# Interface mutations in a minibinder against a Bacteroidota SPOR domain-containing protein

The starting design was a 92-residue minibinder whose third and fourth helices lay against a largely loop-formed surface of its target, a SPOR domain-containing protein from Bacteroidota. All structures and binding outcomes described here came from computation rather than experiment.

Target sequence: MAKIAVKTYKEAVEATPDVKNCFQAGLSGLGTNSTKVNAVNTRLFNGSVNIDLCTATKYANENRWDYSFGYNDKAYFIEVHPANTSEVDVVIKKLQWLKNWLSSQAPELNKIKAQTPYYWIQSGKGAILPGSNQARKVAQAGIKPMPSLRLS

Starting binder sequence: SDGPYREFMRRHRDRLVRFLRRLRRRFEREFGPISDEEWREFVRNFLEKIRDLDRDEESRRILANPRLLNLFFELYIPFVLEAFLIEKRARQ

The two are predicted to dock like this:
């Protein structure tokens, strides 16, 4: 069985035609949302990509995901989105778009994704009530909103 | 306003007061001191959220169920406080 060399985060971005020109240092690709992601060792951040902006022309009418960043050469994918009840279905559709895009258009990023690669970071004041229908939807989809992300 | 949340407060006020006091101390250990002004603002916003939840039928059923009410205290309230502090301090 042939072994495929694992790319760094930057190499995986550059190997992905849809985002190859959108690599940014550190968390700069997240813009003002960079404050919602932190880590114990900030030197391990490998760069970032604004997926939504960078794929907007090719996928204009699709439920594009927001961001990716590298940490310790693993790929993470975060959506910054309000967490009120009406937005749960929107985020789930965005996650489905991301998984399809990774498998079909970004295989090198898909290969280096972290063990838990997908995160919803809420914006605003919304919250999902435990035991609600929307809480069941997020649990089934494997994507719960959180106030921020801290990597160890 | 006094809206329909009076039944929730009648049943659970003492538990809520005790829980919020413990929650404040826990969060101060993790996020640093919470000023009295920040705390009053959070409590005001949280009580408004309870009023909104009481107007919604699904939310009323959840809060009336003792097991789900425990999750409301253990998971929901801490989540809302954390989100409040992150947003409040990002604007400062």
């Amino acid at each position: 069985m042939a072994k495929i060399a694992v790319k760094t985060y930057k190499e995986a971005v550059e190997a992905t035609p849809d985002v190859k020109n959108c690599f940014q240092a550190g968390l700069s690709g997240l813009g003002t949302n960079s404050t919602k992601v932190n880590a114990v060792n900030t030197r391990l951040f490998n760069g970032s990509v604004n997926i939504d902006l960078c794929t907007a022309t090719k996928y204009a009418n699709e439920n594009r995901w927001d961001y990716s960043f590298g940490y310790n050469d693993k790929a993470y994918f975060i959506e910054v989105h309000p967490a009120n009840t009406s937005e749960v279905d929107v985020v789930i559709k965005k996650l489905q778009w991301l998984k399809n895009w990774l498998s079909s258009q970004a295989p090198e990023l898909n290969k280096i994704k972290a063990q838990t690669p997908y995160y919803w970071i809420q914006s605003g004041k919304g919250a999902i009530l435990p035991g609600s229908n929307q809480a069941r939807k997020v649990a089934q989809a494997g994507i719960k909103p959180m106030p921020s992300l801290r990597l160890s | 306003s006094d809206g329909p949340y009076r039944e929730f407060m009648r049943r659970h006020r003492d538990r809520l007061v005790r829980f919020l006091r413990r929650l404040r101390r826990r969060f101060e250990r993790e996020f640093g001191p919470i000023s009295d002004e920040e705390w009053r603002e959070f409590v005001r916003n949280f009580l408004e959220k309870i009023r909104d939840l009481d107007r919604d039928e699904e939310s009323r059923r959840i809060l009336a169920n003792p097991r789900l009410l425990n999750l409301f205290f253990e998971l929901y309230i801490p989540f809302v406080l954390e989100a409040f502090l992150i947003e409040k301090r990002a604007r400062q």

On binder helix 3, E58 rested against target S132 and hydrogen-bonded to the backbone of target N133. Binder I62, L68, L71, F72 and Y76 together covered the target loop from A127 to S132, while F79 reached across target Q122, A127 and P145–P147. Farther along helix 4, E82, A83 and I86 met target P147, and E87 formed a salt bridge with target K36. Each candidate was made by mutating the best binder so far, termed the parent, and was compared with it.

## L68→S and I86→Y

Per the model, L68→S with I86→Y probably lowered affinity for the target. In the parent, these helix 4 residues had contacted target G131 and P147, respectively; the candidate could not be placed reliably. Serine offers less nonpolar surface and tyrosine needs more room, so either might have been responsible. The parent was retained.

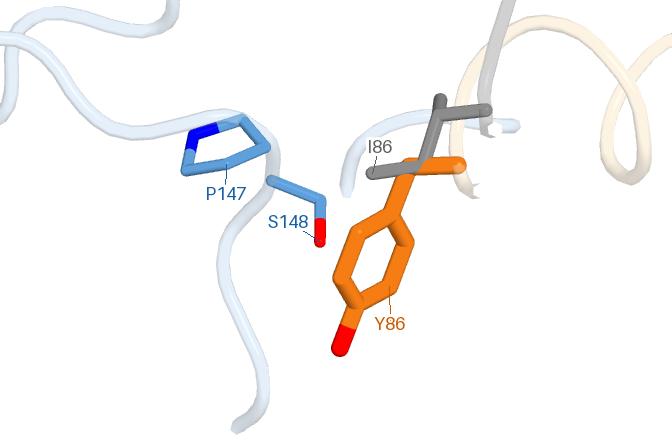
Binder I86→Y near target P147 and S148, with the old side chain in gray, the new in orange and target residues in blue. These views use one predicted model apiece and draw its polar contacts as dashes; a bond that most other predictions lack is treated as absent in the text.

## E58→T, S59→W and F79→L

With E58→T, S59→W and F79→L, the modelled complex seemed far more loosely bound. No dependable pose emerged. The mutations shortened the hydrogen-bonding E58, removed the ring of F79 and put a bulky tryptophan where S59 had only grazed target L129, but their effects could not be separated.

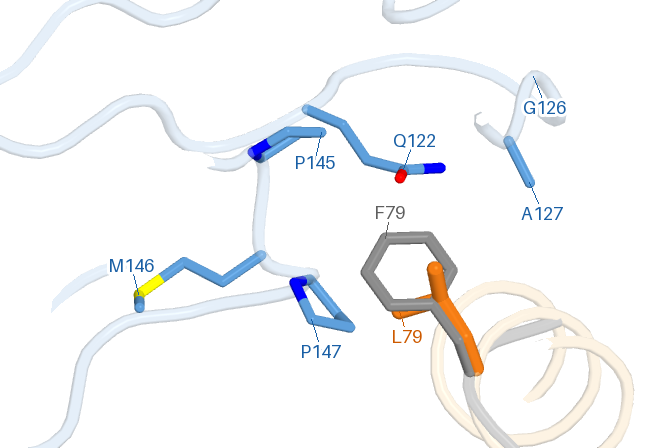
Binder F79→L, overlaid on the parent's pose, with target Q122, A127 and P145–P147.

## E58→H, L71→F and E87→Y

The candidate carrying E58→H, L71→F and E87→Y, modelled with the target, was seemingly a much weaker binder. Its placement was uncertain. It lacked the glutamates that had engaged target N133 and K36, and enlarged the side chain that had met target P130. Losing both polar anchors was a plausible cause, though crowding was also possible.

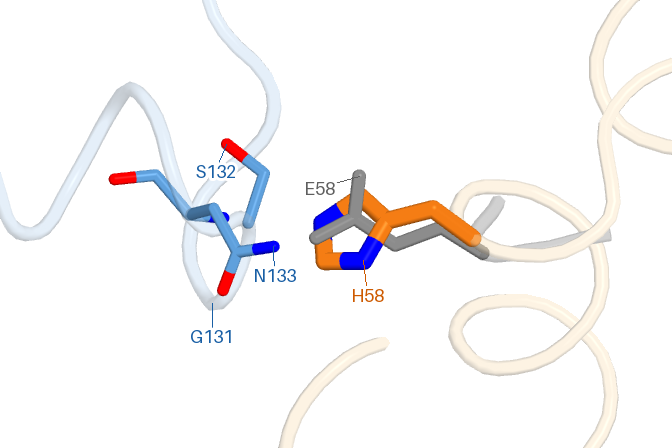
Binder E58→H, overlaid on the parent's pose, beside target G131–N133.

## I62→V, F72→G and F79→S

In the candidate with I62→V, F72→G and F79→S, predicted recognition of the target was far poorer than in the parent. Binder I62 and F72 had converged on target L129, and F79 had spanned neighbouring target segments. All three mutations removed hydrophobic bulk, suggesting a loss of packing, although no trustworthy pose was available to confirm it.

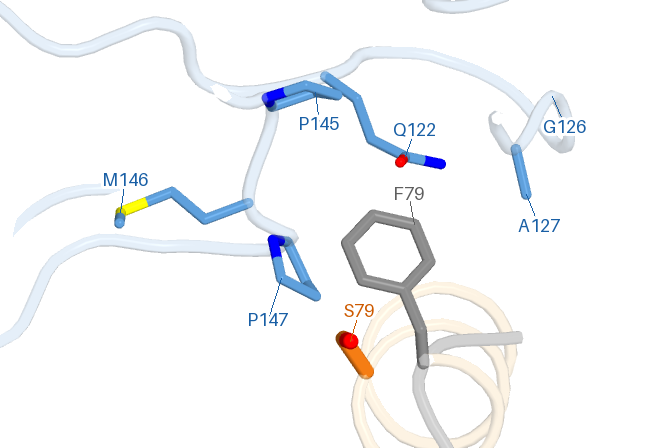
Binder F79→S, superimposed on the parent's pose, among target Q122, A127 and P145–P147.

## Y76→A and F79→Y

In terms of predicted binding, Y76→A with F79→Y was a large step backward. Alanine could hardly replace the ring that had lain along target A127–P130, and the added hydroxyl at binder position 79 may have suited its largely nonpolar surroundings poorly. The new contacts remained unresolved.

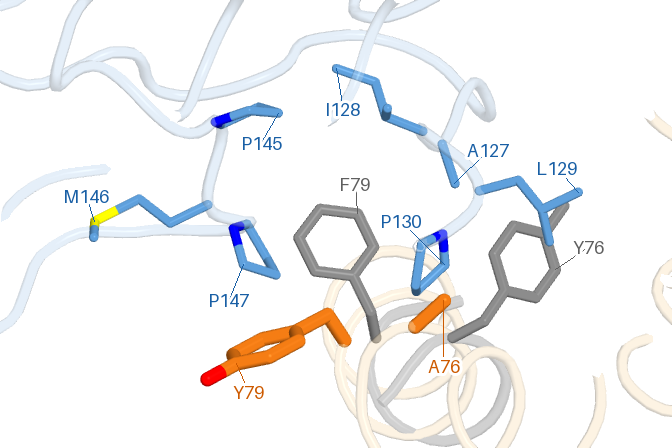
Binder F79→Y and Y76→A, overlaid on the parent's pose, with target A127–P130 and P145–P147.

## F72→Y and Y76→N

According to the model, F72→Y with Y76→N probably reduced affinity sharply. Both original rings had contacted target L129, and both replacements were more polar, which may have disfavoured burial against this hydrophobic loop. The candidate had no well-defined binding position.

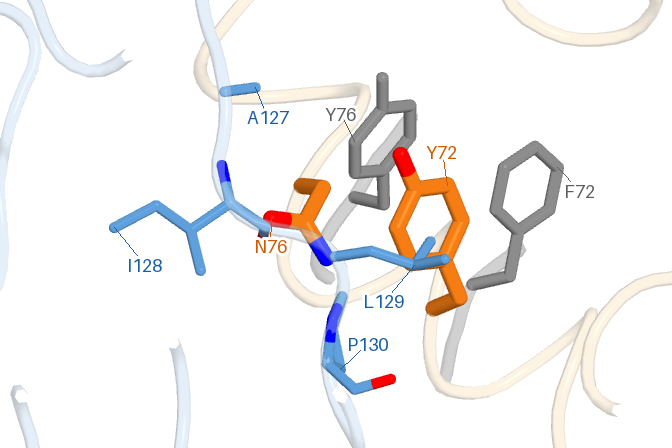
Binder Y76→N and F72→Y, superimposed on the parent's pose, along target A127–P130.

## E87→D

With E87→D alone, the computed complex seemed more loosely bound. The helix 4 glutamate had paired with target K36, whereas aspartate made no consistent contact. Since the charge was unchanged, the likely explanation was reach: aspartate is shorter by one methylene group.

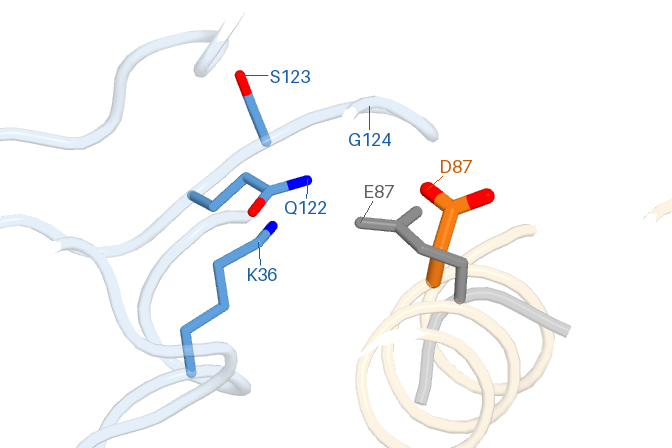
Binder E87→D with target K36 and Q122–G124.

## E58→Q

The E58→Q candidate, modelled in complex, appeared to be a far weaker binder. It could not be positioned with confidence. Glutamine preserves the approximate size of glutamate but replaces its carboxylate with a neutral amide, so the site at target S132 and N133 may have needed a charged hydrogen-bond acceptor.

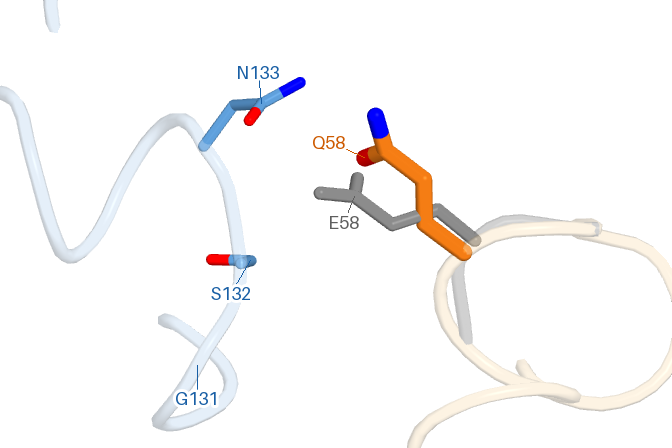
Binder E58→Q, overlaid on the parent's pose, near target G131–N133.

## E58→L, L71→M and F79→L

In the candidate combining E58→L, L71→M and F79→L, computed recognition was much poorer than in the parent. A leucine side chain cannot reproduce the hydrogen bond to target N133, and the other mutations reshaped residues that had met target P130 and P147. With the pose uncertain and the mutations combined, none could be singled out.

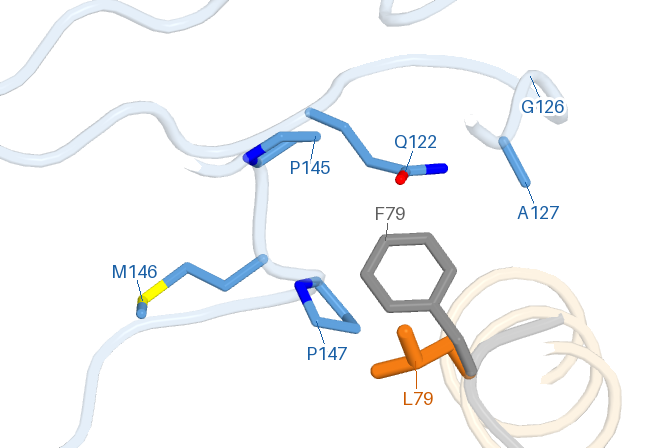
Binder F79→L, superimposed on the parent's pose, beside target Q122, A127 and P145–P147.

## F72→I

For predicted binding, F72→I was a major setback. The phenylalanine on helix 4 had leaned on target L129, while the isoleucine candidate lacked a reliable pose. Hydrophobicity alone was apparently insufficient, and the ring's length or flat shape probably mattered. The starting design was still the parent.

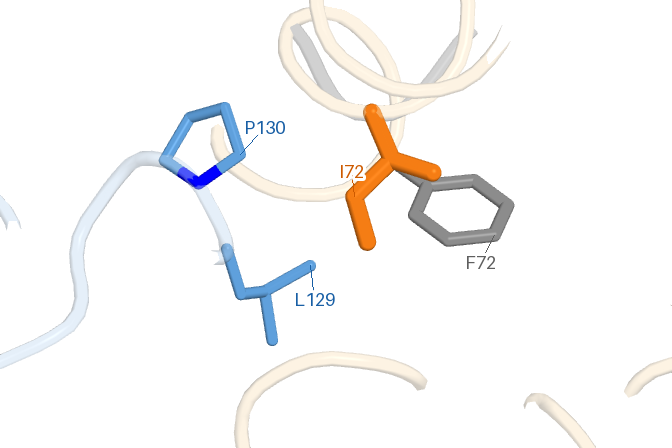
Binder F72→I, overlaid on the parent's pose, with target L129 and P130.

## N45→D

Per the model, N45→D probably raised affinity for the target. On binder helix 2, asparagine had only brushed target K125; the similarly sized but negatively charged aspartate formed a salt bridge with it. Binder F84 and E87 also gained contact with that lysine, suggesting that charge pairing helped settle it against the binder. This candidate became the parent.

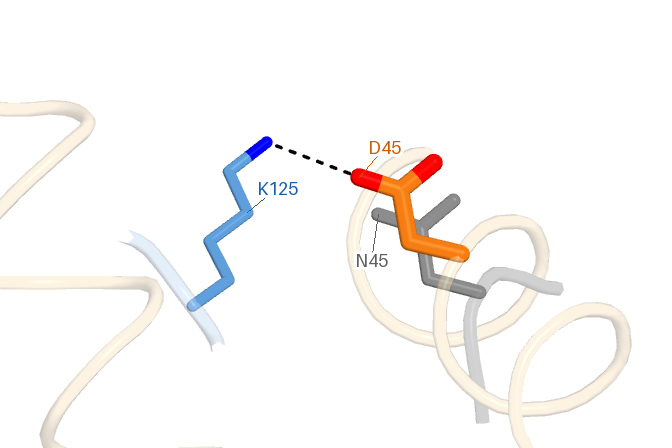
Binder N45→D beside target K125.

## K49→L and L75→E

With K49→L and L75→E, the modelled complex seemed more tightly bound. On helix 2, position 49 exchanged a hydrogen bond to the backbone of target K125 for packing against target G126. Position 75 on helix 4 scarcely reached target P130 before or after. Binder D45 gained packing against target K125, while F84 lost it, and hydrogen bonds from binder E82 to target S148 and binder E87 to the target G124 backbone disappeared.

Leucine may have suited the exposed glycine backbone while removing a positive charge near the target lysine, but neither mutation was tested alone. Both were carried forward.

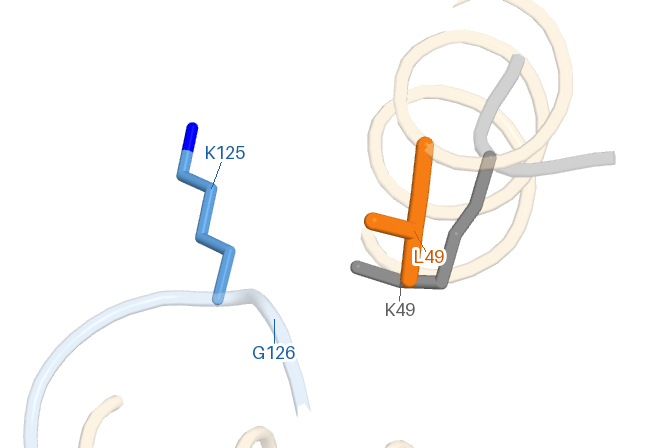
Binder K49→L with target K125 and G126.

## S1→N and K88→Y

The candidate bearing S1→N and K88→Y was, as modelled, seemingly a much weaker binder. Neither the N-terminal residue nor position 88 on helix 4 made persistent target contact in either design. Elsewhere, binder E87 gained a hydrogen bond to the target G124 backbone but lost its salt bridge with target K36, and binder I86 lost contact with target S148. These shifts may have contributed, although the contacts did not explain how they arose. The parent was kept.

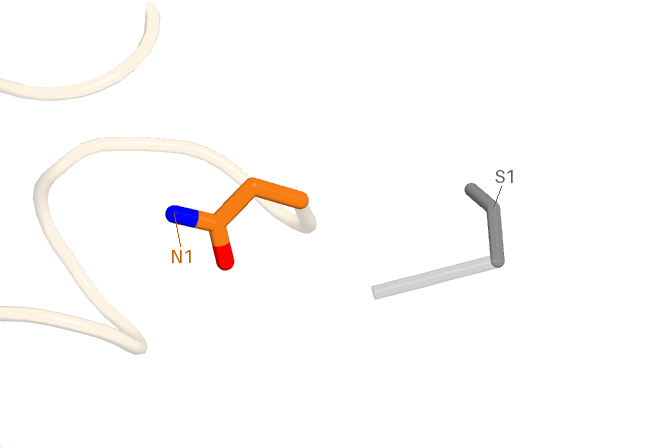
Binder S1→N, with the parent laid onto the candidate's pose and no target residue close enough to draw.

## S1→N, D54→L and A83→W

In the candidate with S1→N, D54→L and A83→W, predicted recognition improved over the parent. The parent's A83 on helix 4 had made only marginal contact with target P147. Tryptophan lay against target Q122–K125 and P147 and hydrogen-bonded to the Q122 backbone, consistent with its broad ring and NH donor. Binder D45 lost its packing against target K125 but kept the salt bridge.

Position 1 and position 54 on helix 2 remained without steady target contacts, making tryptophan the likeliest contributor, though its effect was not isolated. All three mutations were adopted.

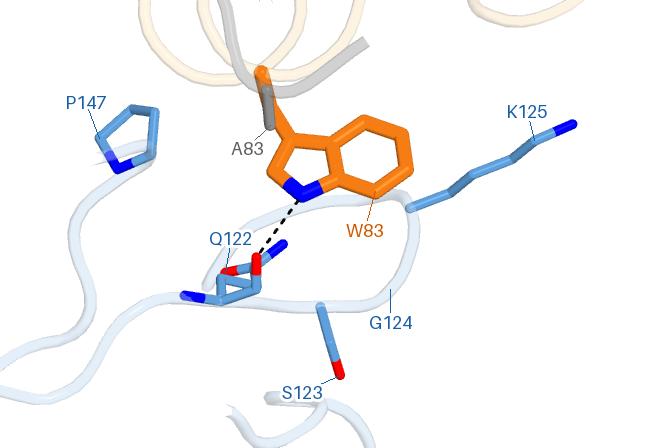
Binder A83→W among target Q122–K125 and P147.

## E75→W, F79→I and E82→M

In terms of expected binding, E75→W, F79→I and E82→M together were a large loss relative to the parent. Along helix 4, E75 had skimmed target P130, F79 had linked target Q122 and A127 to P145–P147, and E82 had contacted target P147. No credible pose was obtained. Losing the F79 ring was a possible cause, but the other mutations could not be excluded, and the parent was retained.

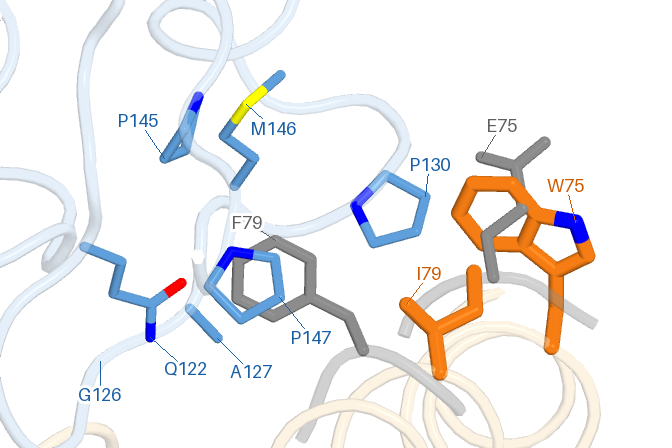
Binder F79→I and E75→W with target Q122, A127, P130 and P145–P147.

## The resulting design and the target's preferences

The best design carried S1→N, N45→D, K49→L, D54→L, L75→E and A83→W. Its interface was modelled with confidence, and it was predicted to bind far better than the starting design.

Final binder sequence: NDGPYREFMRRHRDRLVRFLRRLRRRFEREFGPISDEEWREFVRDFLELIRDLLRDEESRRILANPRLLNLFFEEYIPFVLEWFLIEKRARQ

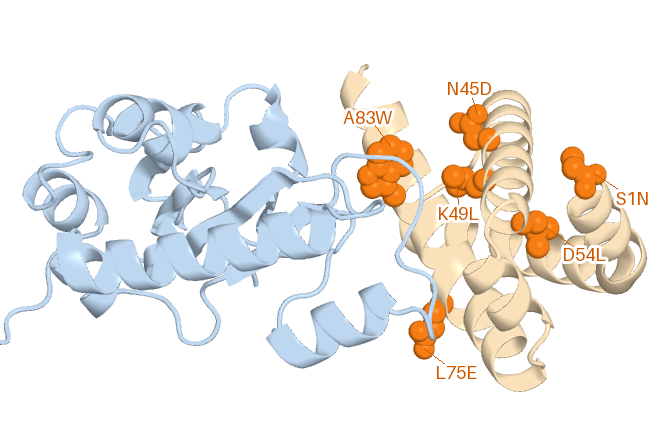
The final complex, with the target in pale blue, the binder in pale orange and side chains differing from the start as orange spheres.

The predictions favoured a hydrophobic binder face over target A127–S132 and P145–P147, with aliphatic I62, L68, L71 and I86 and aromatic F72, Y76 and F79. Of these, only F72 was tested alone, although every candidate replacing Y76 or F79 fared far worse. Flanking this face, they favoured glutamate at binder position 58 for the target N133 backbone and at position 87 for target K36.

The predicted gains accompanied new contacts with target Q122–G126, made by an acidic side chain at binder position 45, leucine at 49 and tryptophan at 83, the last two supported only in combination. The predictions thus favoured building onto this lightly engaged stretch, while avoiding removal of the central aromatic rings, neutralisation of binder E58 or shortening of binder E87.